The target is octanoyltransferase from Gammaproteobacteria, an enzyme of lipoate biosynthesis. The site addressed by this 76-residue minibinder comprises an exposed strand edge, part of a neighboring helix and the surrounding loops.

Target sequence: MKKPLVKNLGLQPYSIIYNAMHQFTQQRDADTQDEIWLVEHPAIFTQGKVGKAEHLLHQTNIPVIQTDRGGQITYHAPGQQIMYILIDLKRLKMGIRDTVSALENSVINTLNDYHISAVAKPDAPGVYVNEQKICSLGLHIQHGCTLHGLALNVDMDLSPFNNINPCGYAGLKMTQVKAFLSDINPEEIRSKLVNYFIDQLYHVA

Starting binder sequence: DYDDPQAKEVVRLADELEELLRTHKVPGDKRPLFERIAKVAKELIEEGSKTGEVDVQYLYSAIALLRKAIKWIKEN

Backbone model:
């Protein structure tokens, strides 16, 4: 069984990567190697399938784009480490819960290596530190294959989150790794996220 | 047709909520809400079966809402 092909794509326009993920998913078959894409996006609000304009609380110059991702409106920007997963769950014999847990545990284990204590919540995909969300999960499955993934707040301008009602839940506060760690090595974080996630894929039974 | 255990859990919880609505006294301001939660949750699974697409955030939100409604009825 081949491990996923890992691509470190750097800072990429959201729409280009969004379209590339959908093209990959439409063209893949049972023999296509899984992929993991590490990416950051220029500042953008992305609206999930149920996103409502009233959840964008203030006018802004930051672009807004409609997506097929689950959930409400969210925000991406430089300093947010995104890991998109393009995994055939049928081939791995994994369910949705196993996949969500693998993403959450990747982040929890990564943060634990920096002595940042984080938890998942059973009814709200995402990772939390002191009741504040540090990593957002948005996962879509098309014919047993995943799209999208996780977005870990590392060292970014969090203020645009104040312009939205993330996941449709008012009062949710966001945090980031920079709030807890003064010397950040982004490449080390990327490497840990990927390695812990791959470990979860092969250790989930 | 999405055969994932989480999708099956949505259907099971929606069926349980519907049964509780038939067998318990639920205040008039809560009953339409709980009925809509069950209906929308089942529609989510039906749509996923037709299209082969699953929105994981919706799936988790449906489970959370169903569980809250069931808990409320059992406690009141």
């Amino acid at each position: 069984m081949k491990k996923p092909l890992v691509k470190n794509l750097g800072l990429q326009p959201y729409s280009i990567i969004y379209n590339a993920m959908h093209q990959f998913t439409q063209q893949r078959d049972a023999d296509t190697q899984d992929e993991i894409w590490l990416v950051e996006h220029p500042a953008i609000f992305t609206q999930g399938k149920v996103g409502k304009a009233e959840h964008l609380l203030h006018q802004t110059n930051i672009p807004v784009i409609q997506t097929d991702r689950g959930g409400q409106i969210t925000y991406h920007a430089p300093g947010q480490q995104i890991m998109y997963i393009l995994i055939d769950l049928k081939r791995l014999k994994m369910g949705i819960r196993d996949t969500v847990s693998a993403l959450e545990n990747s982040v929890i284990n990564t943060l634990n290596d920096y002595h940042i204590s984080a938890v998942a919540k059973p009814d709200a995909p995402g990772v939390y530190v002191n009741e504040q969300k540090i990593c957002s999960l948005g996962l879509h499955i098309q014919h047993g294959c995943t799209l999208h993934g996780l977005a870990l707040n590392v060292d970014m301008d969090l203020s645009p989150f104040n312009n939205i009602n993330p996941c449709g839940y008012a009062g949710l506060k966001m945090t980031q790794v920079k709030a807890f760690l003064s010397d950040i090595n982004p490449e080390e974080i990327r490497s840990k996220l990927v390695n812990y996630f791959i470990d979860q894929l092969y250790h989930v039974a | 047709d999405y055969d994932d255990p989480q999708a099956k859990e949505v259907v099971r919880l929606a069926d349980e909520l519907e049964e509780l609505l038939r067998t318990h006294k639920v205040p008039g301001d809560k009953r339409p809400l709980f009925e809509r939660i069950a209906k929308v949750a089942k529609e989510l699974i039906e749509e996923g079966s037709k299209t082969g697409e699953v929105d994981v955030q919706y799936l988790y939100s449906a489970i959370a809402l169903l569980r809250k409604a069931i808990k409320w009825i059992k406690e009141n």

All structures and binding effects described here are computed, not measured.

The change D4→S is predicted to reduce target engagement greatly relative to the starting design. In the binder's N-terminal loop, D4 rests against target I96 and hydrogen-bonds to its backbone. Serine may be too short to keep that bond, although the mutant cannot be placed reliably on the target.

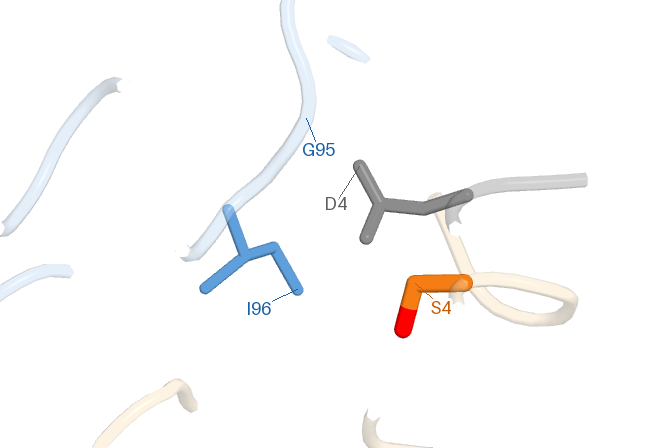
D4→S beside target G95 and I96, with the old side chain in gray, the new one in orange and target residues in blue. In every panel, a dashed line is a polar contact in that particular model; some don't hold up in repeat predictions, and the text doesn't count them.

The Y58→L + A64→V mutant's modelled grip is about as tight as before. In binder helix 3, leucine keeps the tyrosine's contact with target V50 but loses its hydrogen bond there and its contact with K49. Valine, like alanine, lies against target D123. Neither change is kept.

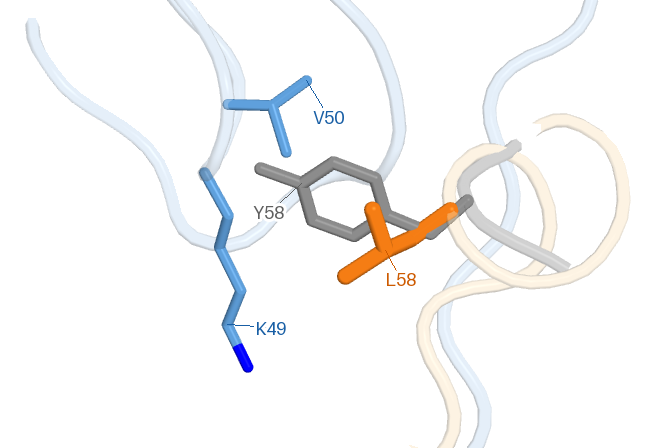
Y58→L near target K49 and V50.

E53→Q + V56→Y makes predicted binding far weaker, with no dependable pose. Binder E53, in the strand, originally forms a salt bridge with target K49 and a hydrogen bond to H140. Binder V56, in helix 3, nestles among target I96, L139 and I141. Lost charge, crowding by the large ring or both could be responsible.

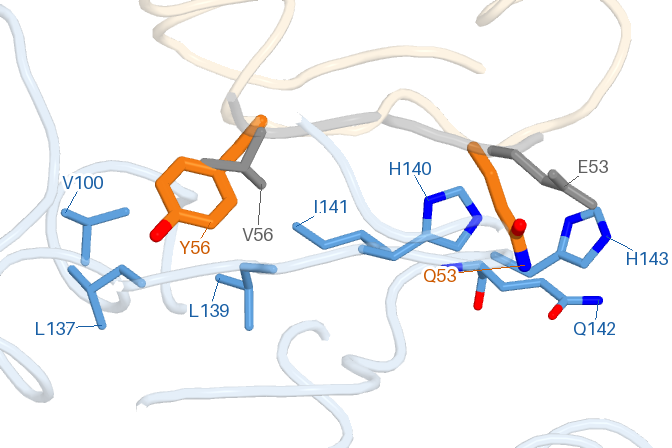
E53→Q + V56→Y laid onto the earlier design's pose, near target V100, L139, H140 and I141.

With Y2→E + Y58→W, the binder is expected to bind less strongly. Glutamate replaces a loop aromatic that covers target I96, and tryptophan removes the hydroxyl that bonds to the backbone of target V50. A charge plausibly suits the nonpolar I96 poorly, but the pose is uncertain and the two effects cannot be separated.

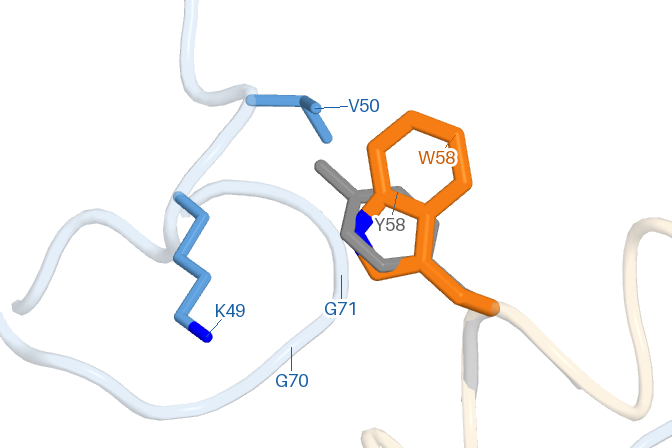
Y58→W near target K49, V50, G70 and G71.

Computed engagement falls with E53→D + Q57→E. The shorter D53 still hydrogen-bonds to target H140 but loses the K49 salt bridge. In binder helix 3, Q57 bonds to the backbone of target L137 and touches G70, G71 and P125, whereas E57 pairs with target R69 instead. The new salt bridge apparently does not repay the combined losses.

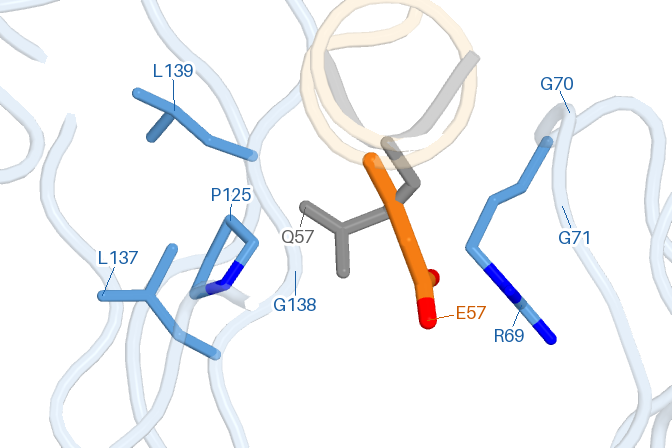
Q57→E among target R69, G70, G71, P125 and L137.

The E53→D + D55→N mutant's predicted grip is looser than that of the starting design. Within the binder strand, it shortens the acid that reaches target K49 and neutralizes the one beside target G70. No trustworthy pose emerges to show which matters more.

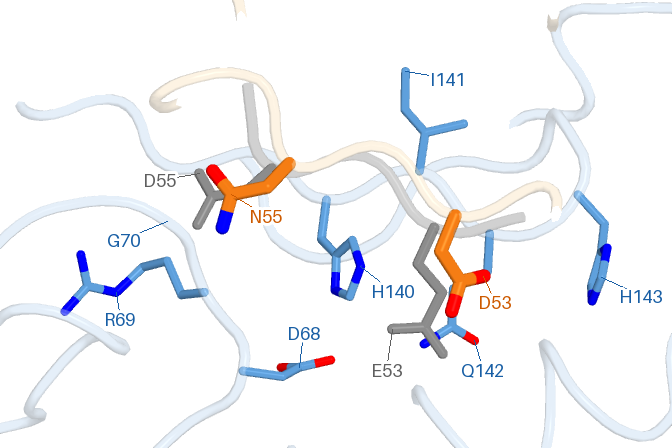
E53→D + D55→N near target R69, G70, H140 and Q142.

Q6→F makes predicted binding stronger. In binder helix 1, glutamine contacts only target R97, while phenylalanine spans both I96 and R97, probably burying more nonpolar surface. Elsewhere, binder V54 gains contact with target I141, E53 loses its salt bridge, and Q57 parts from target G70 and G71. This mutant becomes the best design so far.

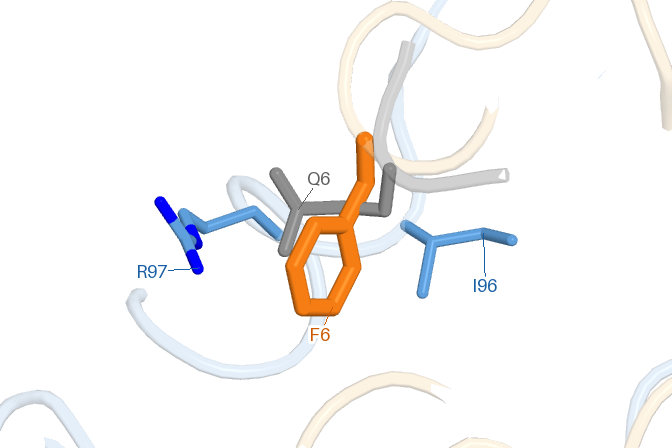
Q6→F beside target I96 and R97.

With Q57→N + I63→Y added in helix 3, the binder is expected to bind far more strongly. N57 hydrogen-bonds to the backbones of both target L137 and L139, where glutamine reaches only L137. Binder I63 merely grazes target R97, whereas Y63 lies against D123. Binder Y60 and A64 also gain contacts with target R97 and D123, respectively, and binder R67 no longer sits close to the like-charged R97. A better fit to the strand edge, added packing and less repulsion may all contribute. Both changes are carried forward.

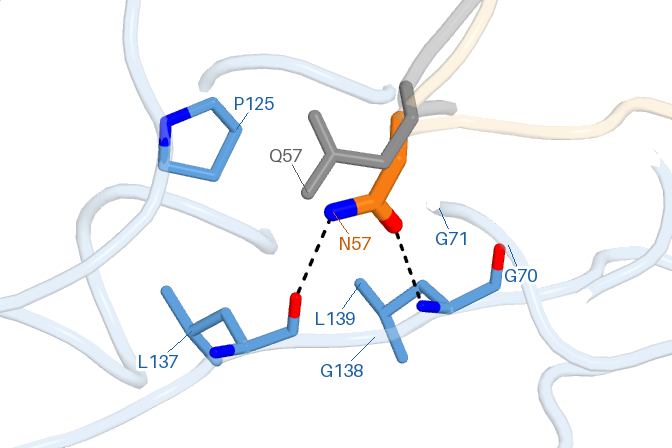
Q57→N among target G70, G71, L137 and L139.

Predicted engagement with P5→L + D55→N is comparable to that of the best design so far. Binder position 5, in helix 1, makes no lasting contact in either form. N55 gives up the aspartate's contact with target G70 and its bond to the G71 backbone, and only brushes L139 and H140. The pose shifts, bringing binder V40 against target L56 and binder Y58 against target E54, perhaps in compensation. The pair is not kept.

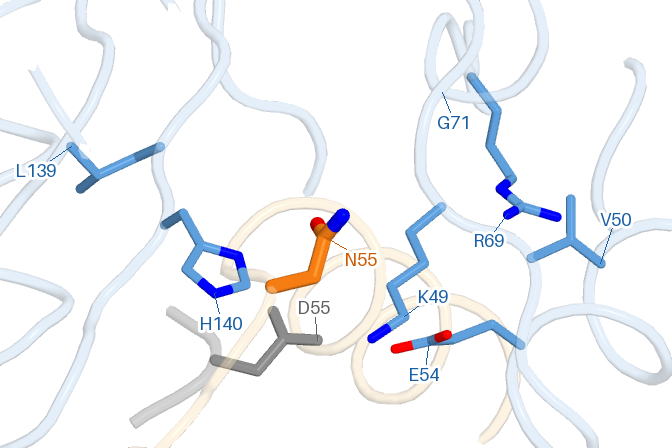
D55→N near target G71, L139 and H140.

The D4→N + Y60→F mutant's modelled grip is far looser than before. N4 still touches target I96 but loses the hydrogen bond to its backbone. In binder helix 3, F60 retains target V100 and P125 but loses the tyrosine's contacts with R97 and D123, although binder Y63 now reaches R97. Near-identical shapes evidently do not suffice, which suggests a role for the carboxylate, the hydroxyl or both.

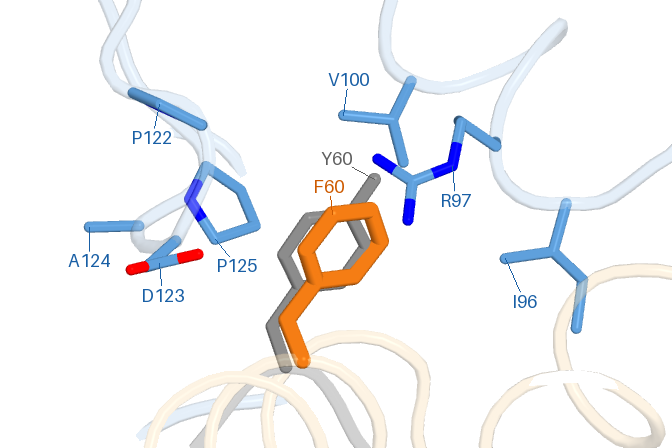
Y60→F among target R97, V100, D123 and P125.

D55→L leaves predicted binding essentially unchanged and is not retained. Leucine trades the hydrogen bond to target G71 for packing against K49 and H140, while staying beside G70. Binder Y58 gains bonds to the backbones of target K49 and V50, and binder V54 loses one to target H140. These exchanges appear to balance.

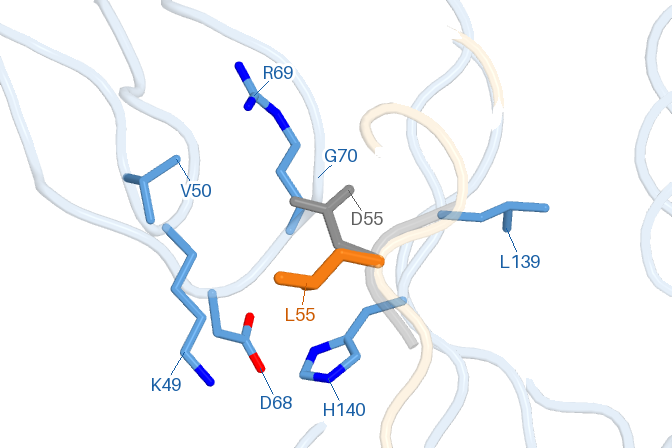
D55→L near target K49, G70 and H140.

With Y58→F, the binder is expected to bind about as strongly. Tyrosine leans on target V50, while phenylalanine has no consistent partner, so that contact seems to contribute little. The best design so far stands.

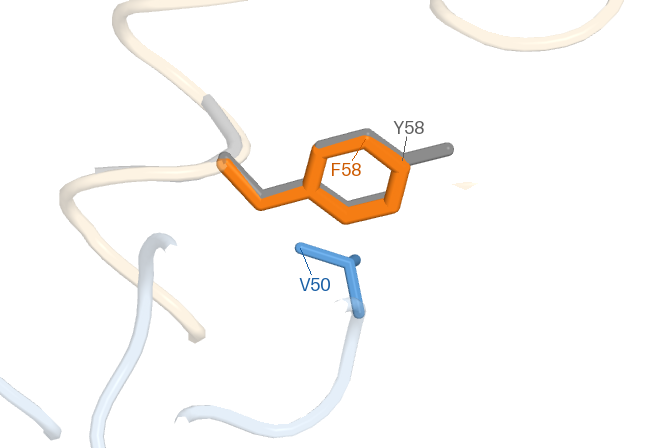
Y58→F beside target V50.

Computed engagement improves with G48→A + Y58→D. D58 exchanges the ring's contact with target V50 for a hydrogen bond to the G71 backbone, and a small acceptor plausibly suits this glycine-rich loop. Binder position 48 has no persistent target contact either way, although alanine could stabilize helix 2. Neither change is tested alone, and both are carried forward.

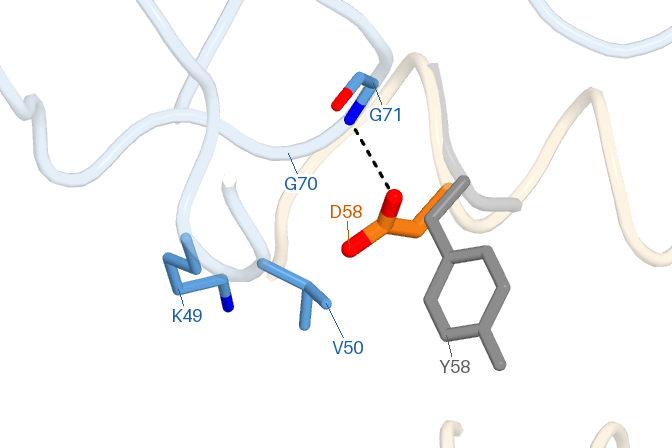
Y58→D near target K49, V50, G70 and G71.

The D4→T + Y63→F mutant's predicted grip is looser than that of the best design so far. T4 loses the hydrogen bond to target I96 and scarcely reaches that residue, while F63 keeps the contact with target D123. The contacts point toward position 4, though a cost from the missing hydroxyl cannot be excluded.

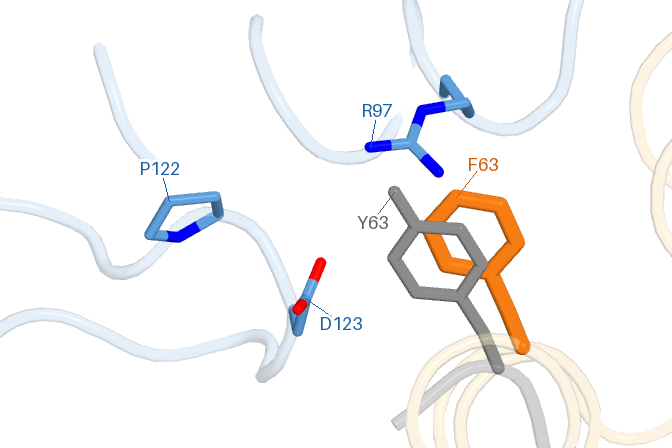
Y63→F near target R97, P122 and D123.

V54→Q + N57→H makes predicted binding weaker. In the binder strand, Q54 preserves valine's backbone pairing and packing with target I141. H57, however, loses both hydrogen bonds to target L137 and L139 and only skims Q72, and binder D58 loses its bond to target G71. The bulkier ring probably cannot reproduce the geometry of the small amide.

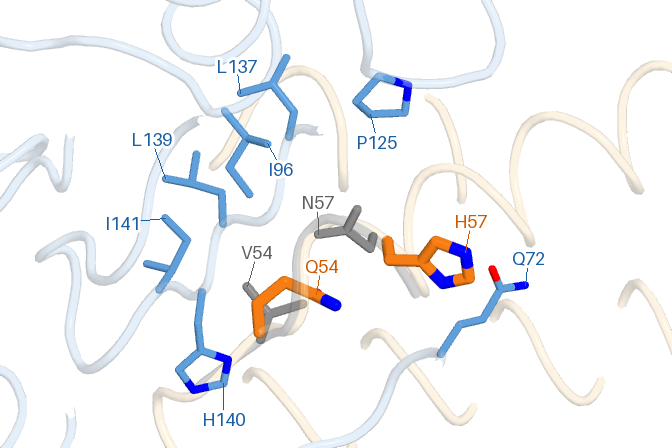
V54→Q + N57→H near target Q72, L137, L139 and I141.

With V56→W + Y60→M, the binder is expected to bind less strongly. W56 keeps its backbone bond to target L139 but leaves I141 and extends to R97 and V100. M60 loses those last two target residues, which tyrosine covers, and picks up P122. The bond from binder N57 to target L139 and the salt bridge from binder R67 to target D123 also disappear, suggesting that the repacking disturbs nearby polar contacts.

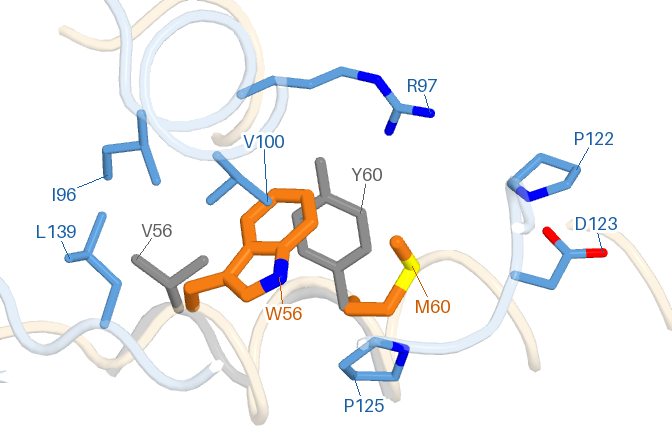
V56→W + Y60→M among target I96, R97, V100, D123, P125 and L139.

The best design overall carries Q6→F + G48→A + Q57→N + Y58→D + I63→Y. It is predicted to bind far better than the start, and its interface is modelled with confidence.

Final binder sequence: DYDDPFAKEVVRLADELEELLRTHKVPGDKRPLFERIAKVAKELIEEASKTGEVDVNDLYSAYALLRKAIKWIKEN

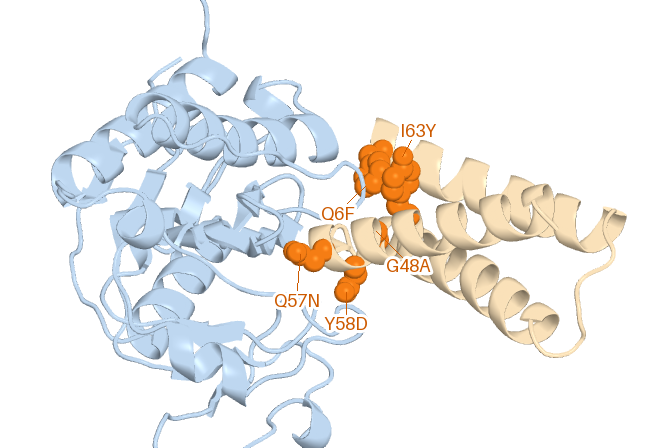
The final complex, with the target in pale blue, the binder in pale orange and the side chains that differ from the start as orange spheres.

The predictions favor a binder that satisfies the target's exposed backbone. Binder G52, V54 and V56 pair through their main chains with target H143, I141 and L139. Short polar side chains extend this network: aspartate at 4 bonds to target I96, asparagine at 57 to L137 and L139, and aspartate at 58 to G71. Around it, the preferred packing comes from a compact valine at binder position 56, phenylalanine at 6 against target R97, and tyrosines at 60 and 63 against the target loop bearing D123, which also pairs with binder R67.

Binder position 55 tolerates leucine, and position 58 needs no aromatic ring. The models argue against replacing D4 and, on the evidence of paired changes only, against large aromatics at 56, glutamate or histidine at 57, aspartate or glutamine at 53, and loss of the tyrosine at 60.